# Side-chain swaps in a minibinder against a Methanobrevibacter DUF2283 protein

The target is a DUF2283 domain-containing protein from Methanobrevibacter.

Target sequence: MKDNSAVDYKYDSSADVLAVKVKRDFSYHETIEMDEGILLDFDVNNVPISLEVLDASKRFNVPKYSLHNLFSFNMNVCVNDDCIKIDVTIGVSIHNKQKDSVLSSLINNYANIPNMETELVTA

Starting binder: NAKEEAIELLEEAIELIEEGTPEAEEEAKEIVKEIKKNPEIQDLIKEDEEVREIAIEAVEEYLEKYNKAFGLYVLVN

A model of the two together, with the target as the first chain:
């Protein structure tokens, strides 16, 4: 089986927060602040397990209503010696048309997370 | 008991958020990490209405005060 983690998500339109979590059990280890409004959690094996995105409608540049029912969610996480990078793609419906929106963030690997590459996807 | 412990942790986080110093903010974030390491408290946030309401209050106050992600939202939903 490929190392894809199936996720569930919840969007709070009042707070404009998108929260995404893997569906499997995990043992939390560390939170990485990609941005003051983007938190990425890792488990004890340094595998990504959750994402919290503040101001989600603005960051993805989509209307809030479209975030309640995503067609798809895909996050690629890449960690090397220097950097942690995420690329988040969501599929939303706007006026009965599908649109992909991408959010990317790149920071220094200040927490020295071991090198890895993984993908979190909706099942 | 675990419910009293959960309420105590969450109320302490709220007090730290209201204090508003950089040191208090860091302590509040450490409380969130402690909660994330404790499955019993996480279950209470999901299942107990009183604990859940206090956790939501903490999230809302942190957002209002700092306009930053607190890391607790993934647990309340």

Every structure and outcome here is a prediction, with nothing measured at the bench.

## The binder's C-terminal loop

Trial 1 makes the swap G71P in the starting binder, the first reference, and is predicted to impair binding severely. The glycine backbone hydrogen-bonds to target E52, whereas the proline variant cannot be placed reliably. Proline lacks an amide hydrogen and restricts the backbone, and either could disrupt this loop.

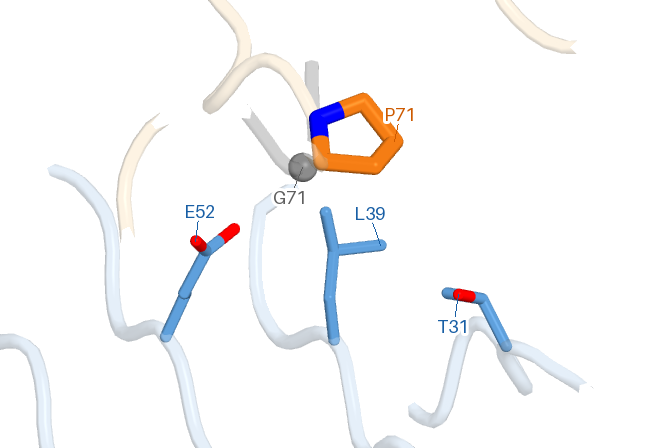
G71P near target T31, L39 and E52, with the old side chain gray, the new one orange and target residues blue. Each close-up shows one of several predicted models, with close polar atoms joined by dashes; the text follows the consensus of the predictions, so the two can differ.

Trial 2 pairs A69K with N77A and is computed to be unfavorable. In the reference, A69 rests on target G37 and L39 and shares a backbone hydrogen bond with E36, while binder N77 lies against target K10. The variant's position is uncertain, and the effects of the two swaps cannot be separated.

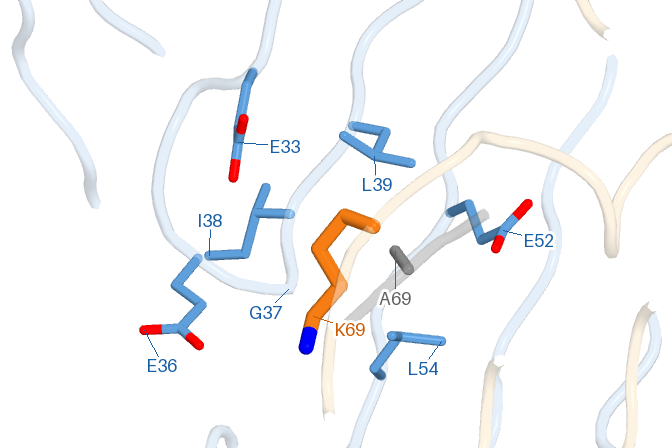
A69K among target E36, G37, L39, E52 and L54.

Trial 3, A69L, is predicted to improve binding and becomes the reference. Leucine keeps the contacts with target G37 and L39 and also reaches V17, E52, V53 and L54. The backbone bond to target E36 disappears, and target E52 now bonds to the backbone of binder V74 instead of G71. Fuller coverage of this largely hydrophobic patch probably outweighs the lost bond.

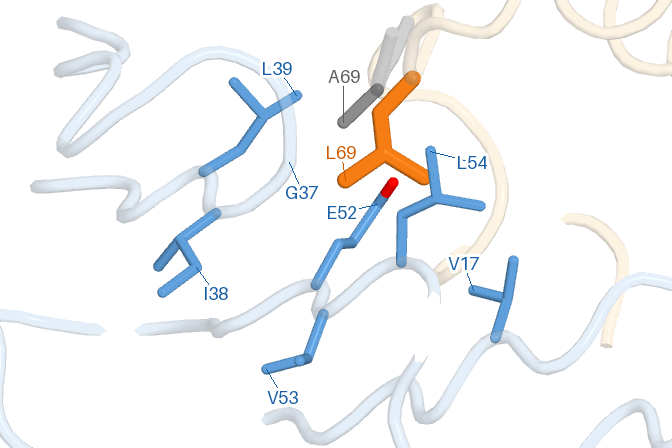
A69L among target V17, G37, L39, E52, V53 and L54.

In trial 4, L72Y and V74Y together are computed to be unfavorable. L72 only grazes target E52, while Y72 meets target D12 and V17 and hydrogen-bonds to D12 and E52. Position 74, however, trades its backbone bonds to target K21 and E52 for contact with F26, and binder L69 loses target G37. The two rings may win their new contacts by displacing the loop.

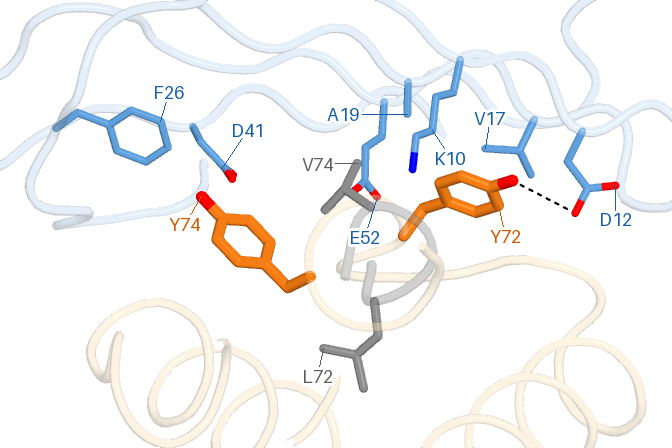
L72Y and V74Y near target D12, V17, F26 and E52, with the old binder laid onto the new pose.

## Helical contacts and the adjoining loop

Trial 5 combines K33R with Y73F, and binding is predicted to be greatly impaired. K33, on helix 2, leans on target Y28 and forms a salt bridge with E30, while binder Y73 covers target D12, V17 and E52. Both swaps look conservative, yet no dependable complex emerges to show whether the larger cation or the missing hydroxyl matters more.

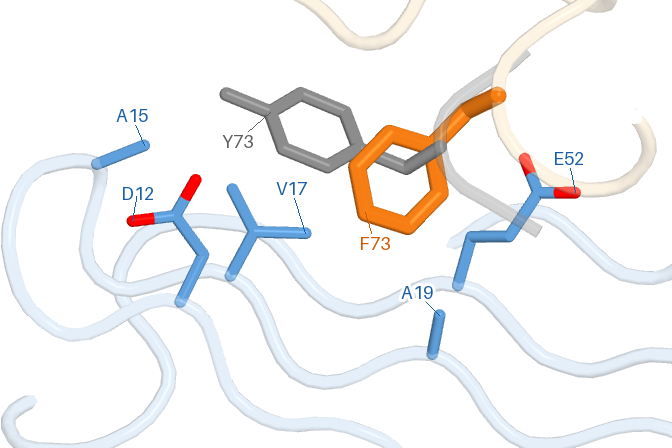
Y73F near target D12, A15, V17 and E52.

Trial 6, G71R, is computed to be strongly unfavorable. In this reference the glycine only brushes target L39 and E52, but the arginine variant has no well-defined placement. Taken with the proline result, this suggests that the loop needs glycine's small size or backbone freedom.

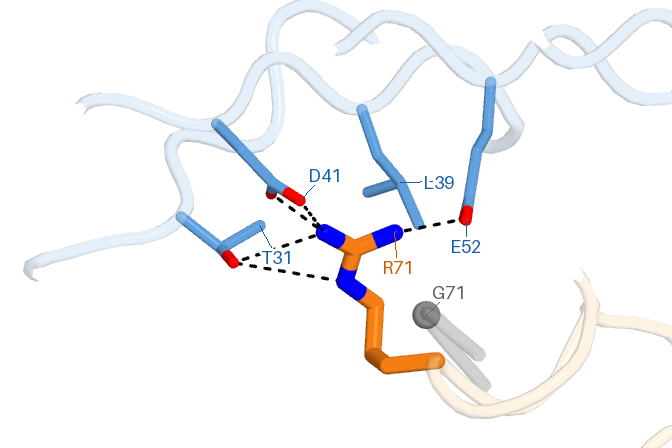
G71R near target T31, L39, D41 and E52.

Trial 7 puts L63F on helix 4 and is predicted to impair binding. Leucine touches both target A15 and L54, and phenylalanine retains only L54. The rigid ring may follow this surface less well than a flexible chain does.

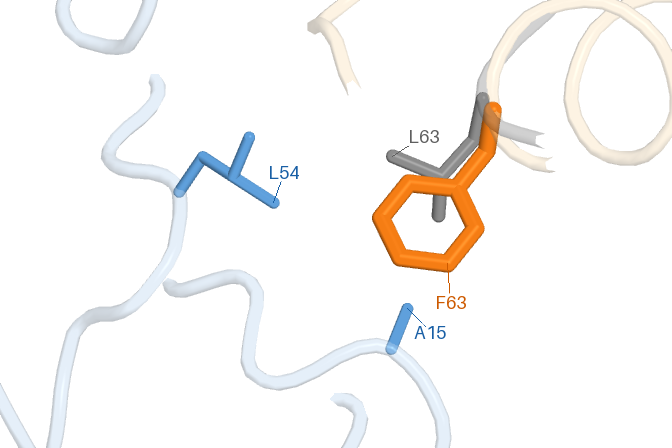
L63F beside target A15 and L54.

For trial 8, K68D, the computed effect is highly unfavorable. This loop lysine makes only glancing contact with target E36 and L54, and the aspartate variant cannot be positioned with confidence. Repulsion from E36 and the target's other nearby acids is a plausible cause.

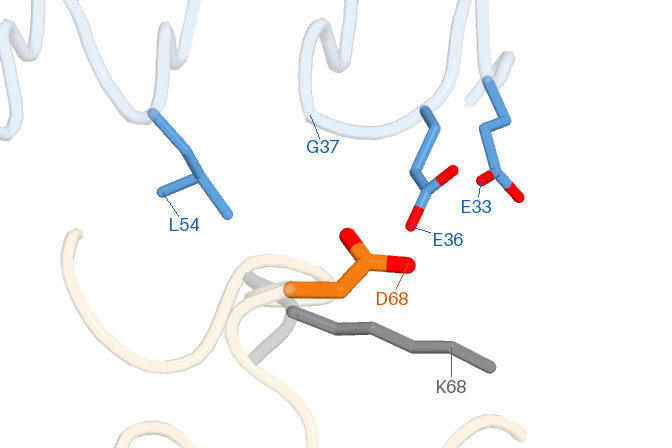
K68D near target E33, E36, G37 and L54.

Trial 9, K36V with L63I, is predicted to impair binding sharply. K36, on helix 2, lies along target Y28 and pairs with D41, a salt bridge that valine cannot make. Isoleucine changes the shape presented to target A15 and L54. The modelled complex is unreliable, and either swap could be responsible.

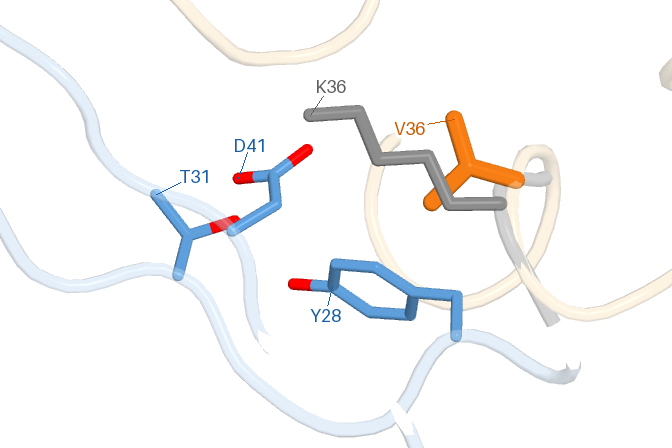
K36V near target Y28, T31 and D41, with the variant laid onto the earlier design's pose.

Trial 10, K37R with L63R, is computed to be favorable, and both swaps join L69 in the reference. R37 keeps lysine's contact with target Y28 and adds a hydrogen bond to the H29 backbone and a salt bridge with E30. Binder R63 still touches target A15 and L54, presumably through its aliphatic stem, while binder Y73 shifts from target D12 to A15. Arginine's reach and multiple hydrogen-bond donors at 37 offer an explanation, but neither swap is tested alone.

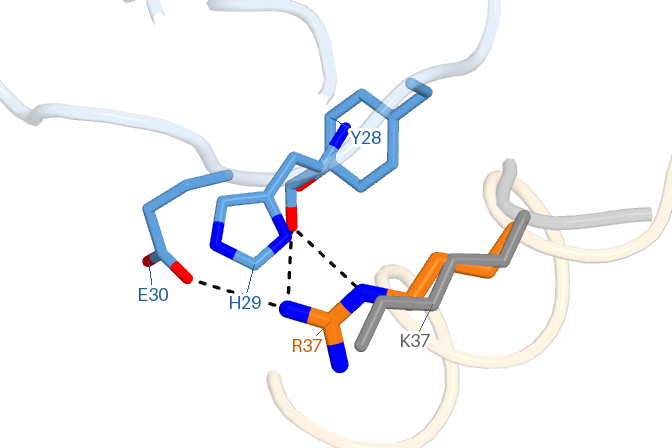
K37R beside target Y28, H29 and E30.

## Helix 1, away from the interface

Trial 11 introduces A6V, which is predicted to impair binding. Neither residue has lasting contact with the target. Elsewhere, binder Y73 returns to target D12 and loses both its A15 contact and its backbone bond to E52, while binder R63 gains a bond to the target A15 backbone. Any effect is presumably indirect, perhaps through valine's bulk or its weaker preference for helices.

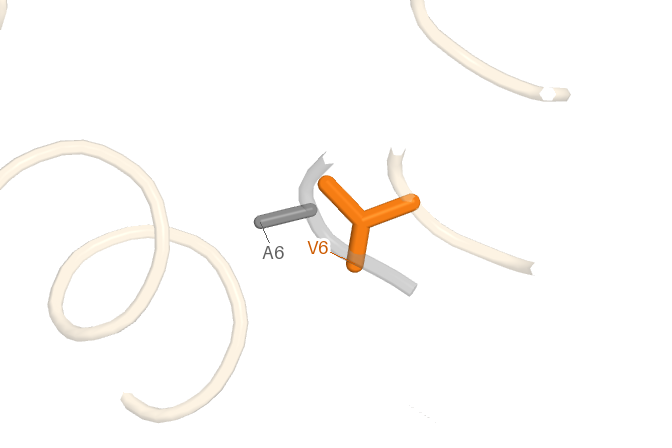
A6V, with no target residue close enough to draw.

## Around target L39, L54 and Y28

In trial 12, R37K plus L69P is computed to be unfavorable. Lysine keeps target Y28 but gives up the bonds to H29 and E30. Proline holds target G37, L39, E52 and L54 but no longer reaches V17 or V53. Both losses may contribute, and new contacts, including a salt bridge from binder R63 to target D55, apparently do not compensate.

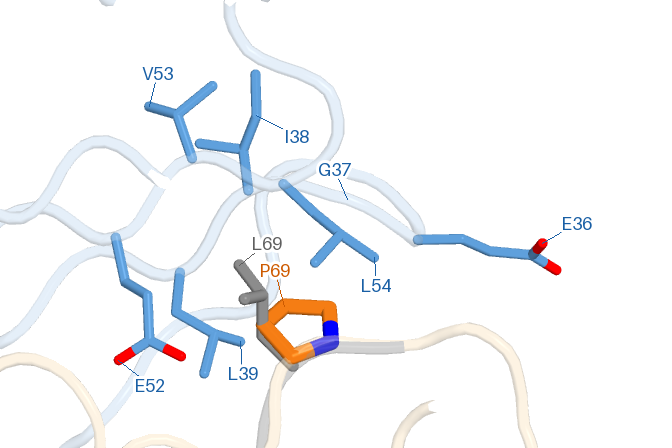
L69P among target G37, L39, E52, V53 and L54.

Trial 13, N67G, is predicted to impair binding. Asparagine only skims target L54, and glycine makes no consistent contact. Binder F70 now settles against target T31, E33 and L39, but binder R63 and L69 lose target L54 and V17, respectively. N67 may therefore help hold its neighbors in position.

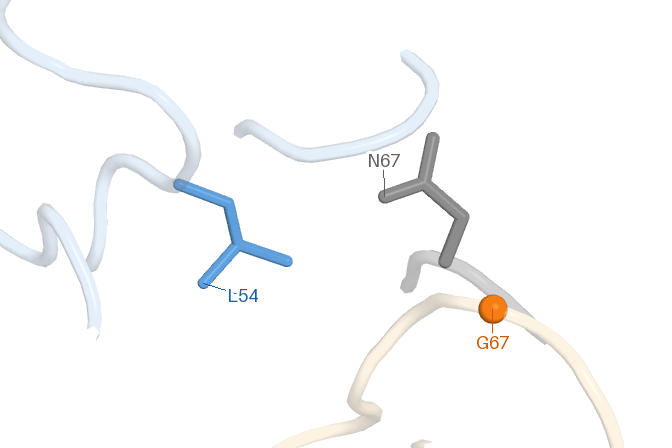
N67G beside target L54.

Trial 14 tests L69H, computed to be strongly unfavorable. Histidine hydrogen-bonds to target E52 and stays against L39 and L54, but loses V17, G37 and V53. Binder R63 also comes away from target A15 and L54. A polar ring seems a poor substitute for leucine on this patch, even with an added hydrogen bond.

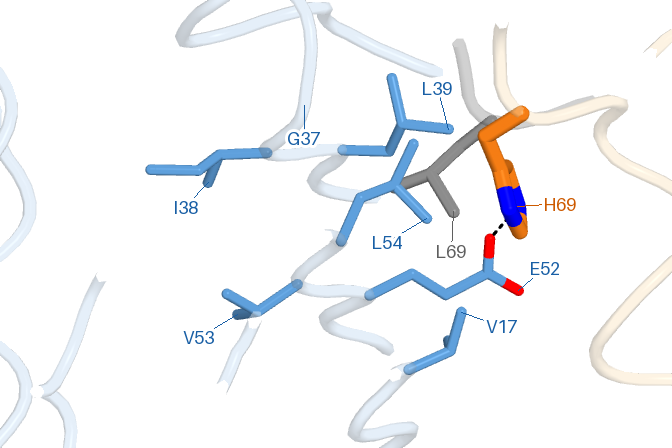
L69H among target V17, G37, L39, E52, V53 and L54.

With K36R and N77E, trial 15 is predicted to impair binding severely. The reference uses K36 against target Y28 and D41, and N77 against target K10, but the variant gives no trustworthy arrangement to compare. Arginine preserves the charge at 36 and changes its geometry, while glutamate adds a negative charge to the tail. This pair alone cannot assign the cost.

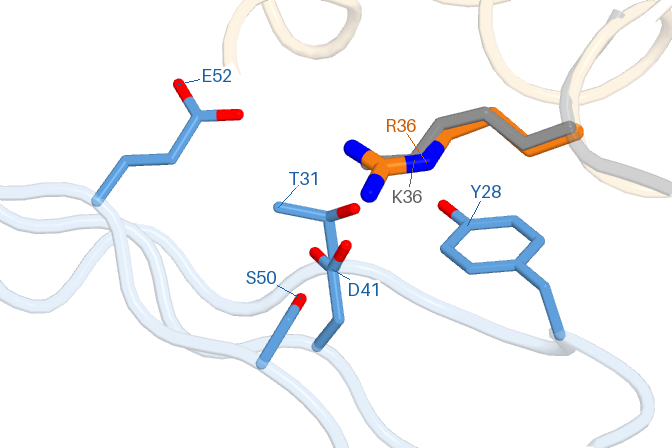
K36R near target Y28, T31 and D41, with the variant laid onto the earlier design's pose.

## The loop and the binder's termini

Trial 16, F70L, is predicted to improve binding and is carried into the reference. Both side chains make only marginal contact with target L39, so the contacts do not explain the gain.

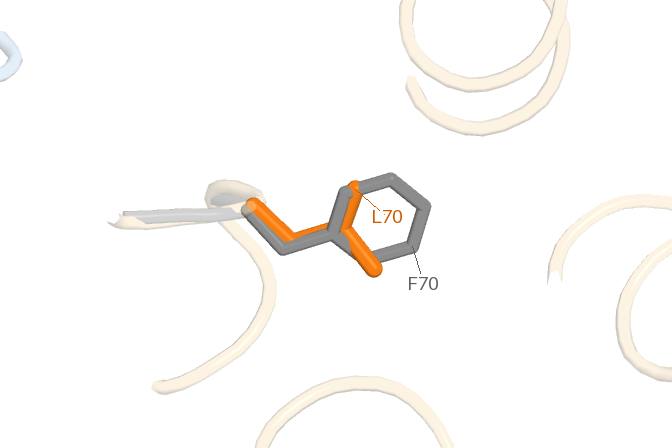
F70L, with no target residue near enough to be shown.

Trial 17 makes N77E alone, and the computed result is unfavorable. Asparagine sits against target K10 and hydrogen-bonds to it through the backbone. Glutamate might be expected to pair with that lysine, but it loses both contacts and lies near target D12, where like charges probably repel. N77E may thus account for part of the loss in trial 15, although the references differ.

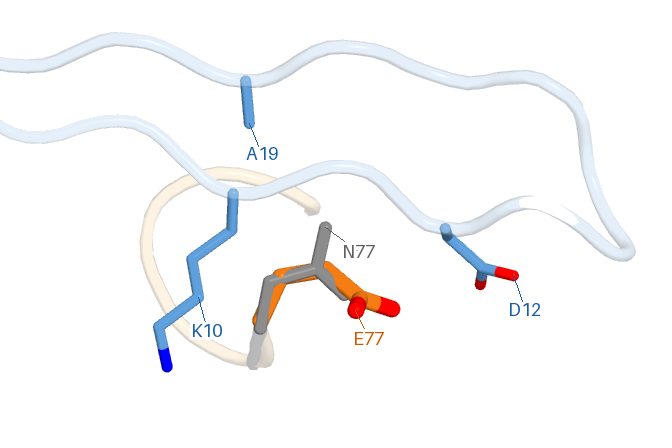
N77E near target K10, D12 and A19.

Trial 18, N1S, is computed to be about neutral, so the reference keeps N1. Neither residue engages the target steadily. A backbone hydrogen bond appears from binder L72 to target E52, without evident benefit.

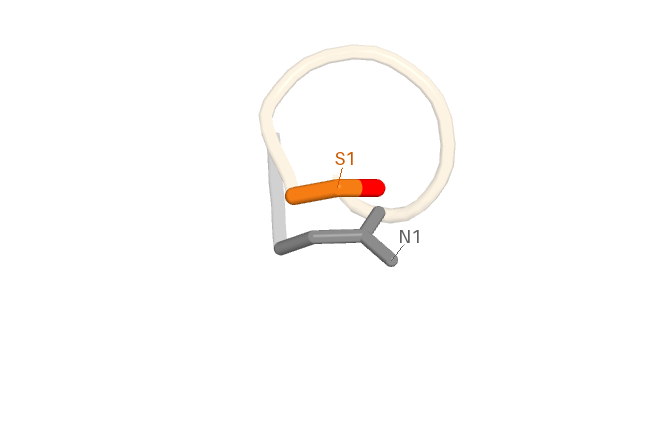
N1S, with no target residue within drawing range.

Trial 19 applies L69H to the reference that now carries L70, and is predicted to impair binding greatly. Histidine again bonds to target E52, this time losing L39 as well as V17, G37 and V53. Binder R63 leaves target L54, and binder Y73 loses its backbone bond to target E52. The same outcome in two backgrounds supports a preference for a hydrophobic side chain at 69.

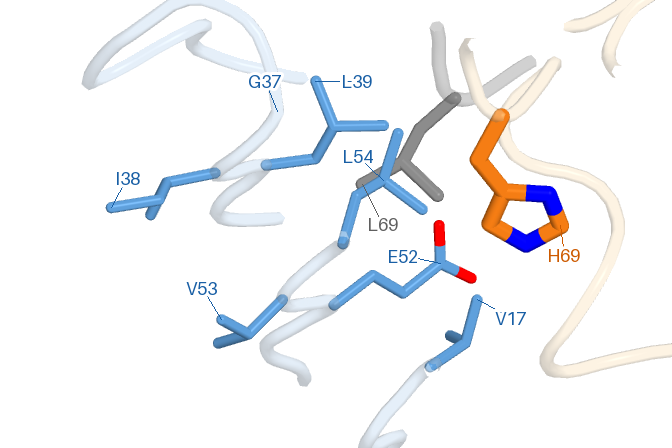
L69H beside target V17, G37, L39, E52, V53 and L54.

## The interface as a whole

The best design is the reference from trial 16, which carries K37R, L63R, A69L and F70L. Together these swaps are predicted to improve binding greatly over the start, and the interface is modelled with confidence.

Final binder: NAKEEAIELLEEAIELIEEGTPEAEEEAKEIVKEIKRNPEIQDLIKEDEEVREIAIEAVEEYREKYNKLLGLYVLVN

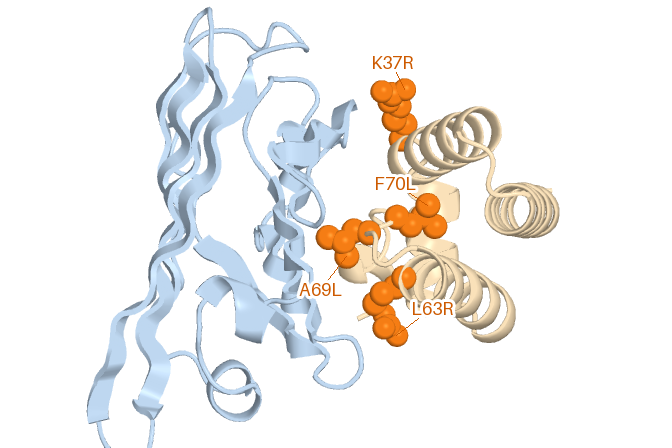
The whole final complex, with the target pale blue, the binder pale orange and side chains that differ from the start as orange spheres.

The predictions favor a binder that holds two regions of this target. One is the largely hydrophobic patch around target V17, L39, V53 and L54, which leucine at binder position 69 covers best among the residues tried. Beside it, position 63 spans target A15 and L54 with either leucine or arginine. The other region is target Y28 with the acids E30, E33 and D41, met by positive side chains on binder helix 2: K29, K33, K36 and R37. Arginine makes more bonds than lysine at 37, though that position only ever changes alongside another.

In the binder's loop, the predictions favor keeping N67, K68 and G71 and using leucine at 70, despite their sparse contacts. They also favor retaining Y73, V74 and N77, whose backbones bond to the target's strand residues E52, K21 and K10.

The swaps to avoid are histidine at 69, proline or arginine at 71, aspartate at 68, glutamate at 77, phenylalanine at 63, glycine at 67, valine at 6, and paired tyrosines at 72 and 74. Across these models, a new hydrogen bond does not appear to repay lost hydrophobic contact around binder L69.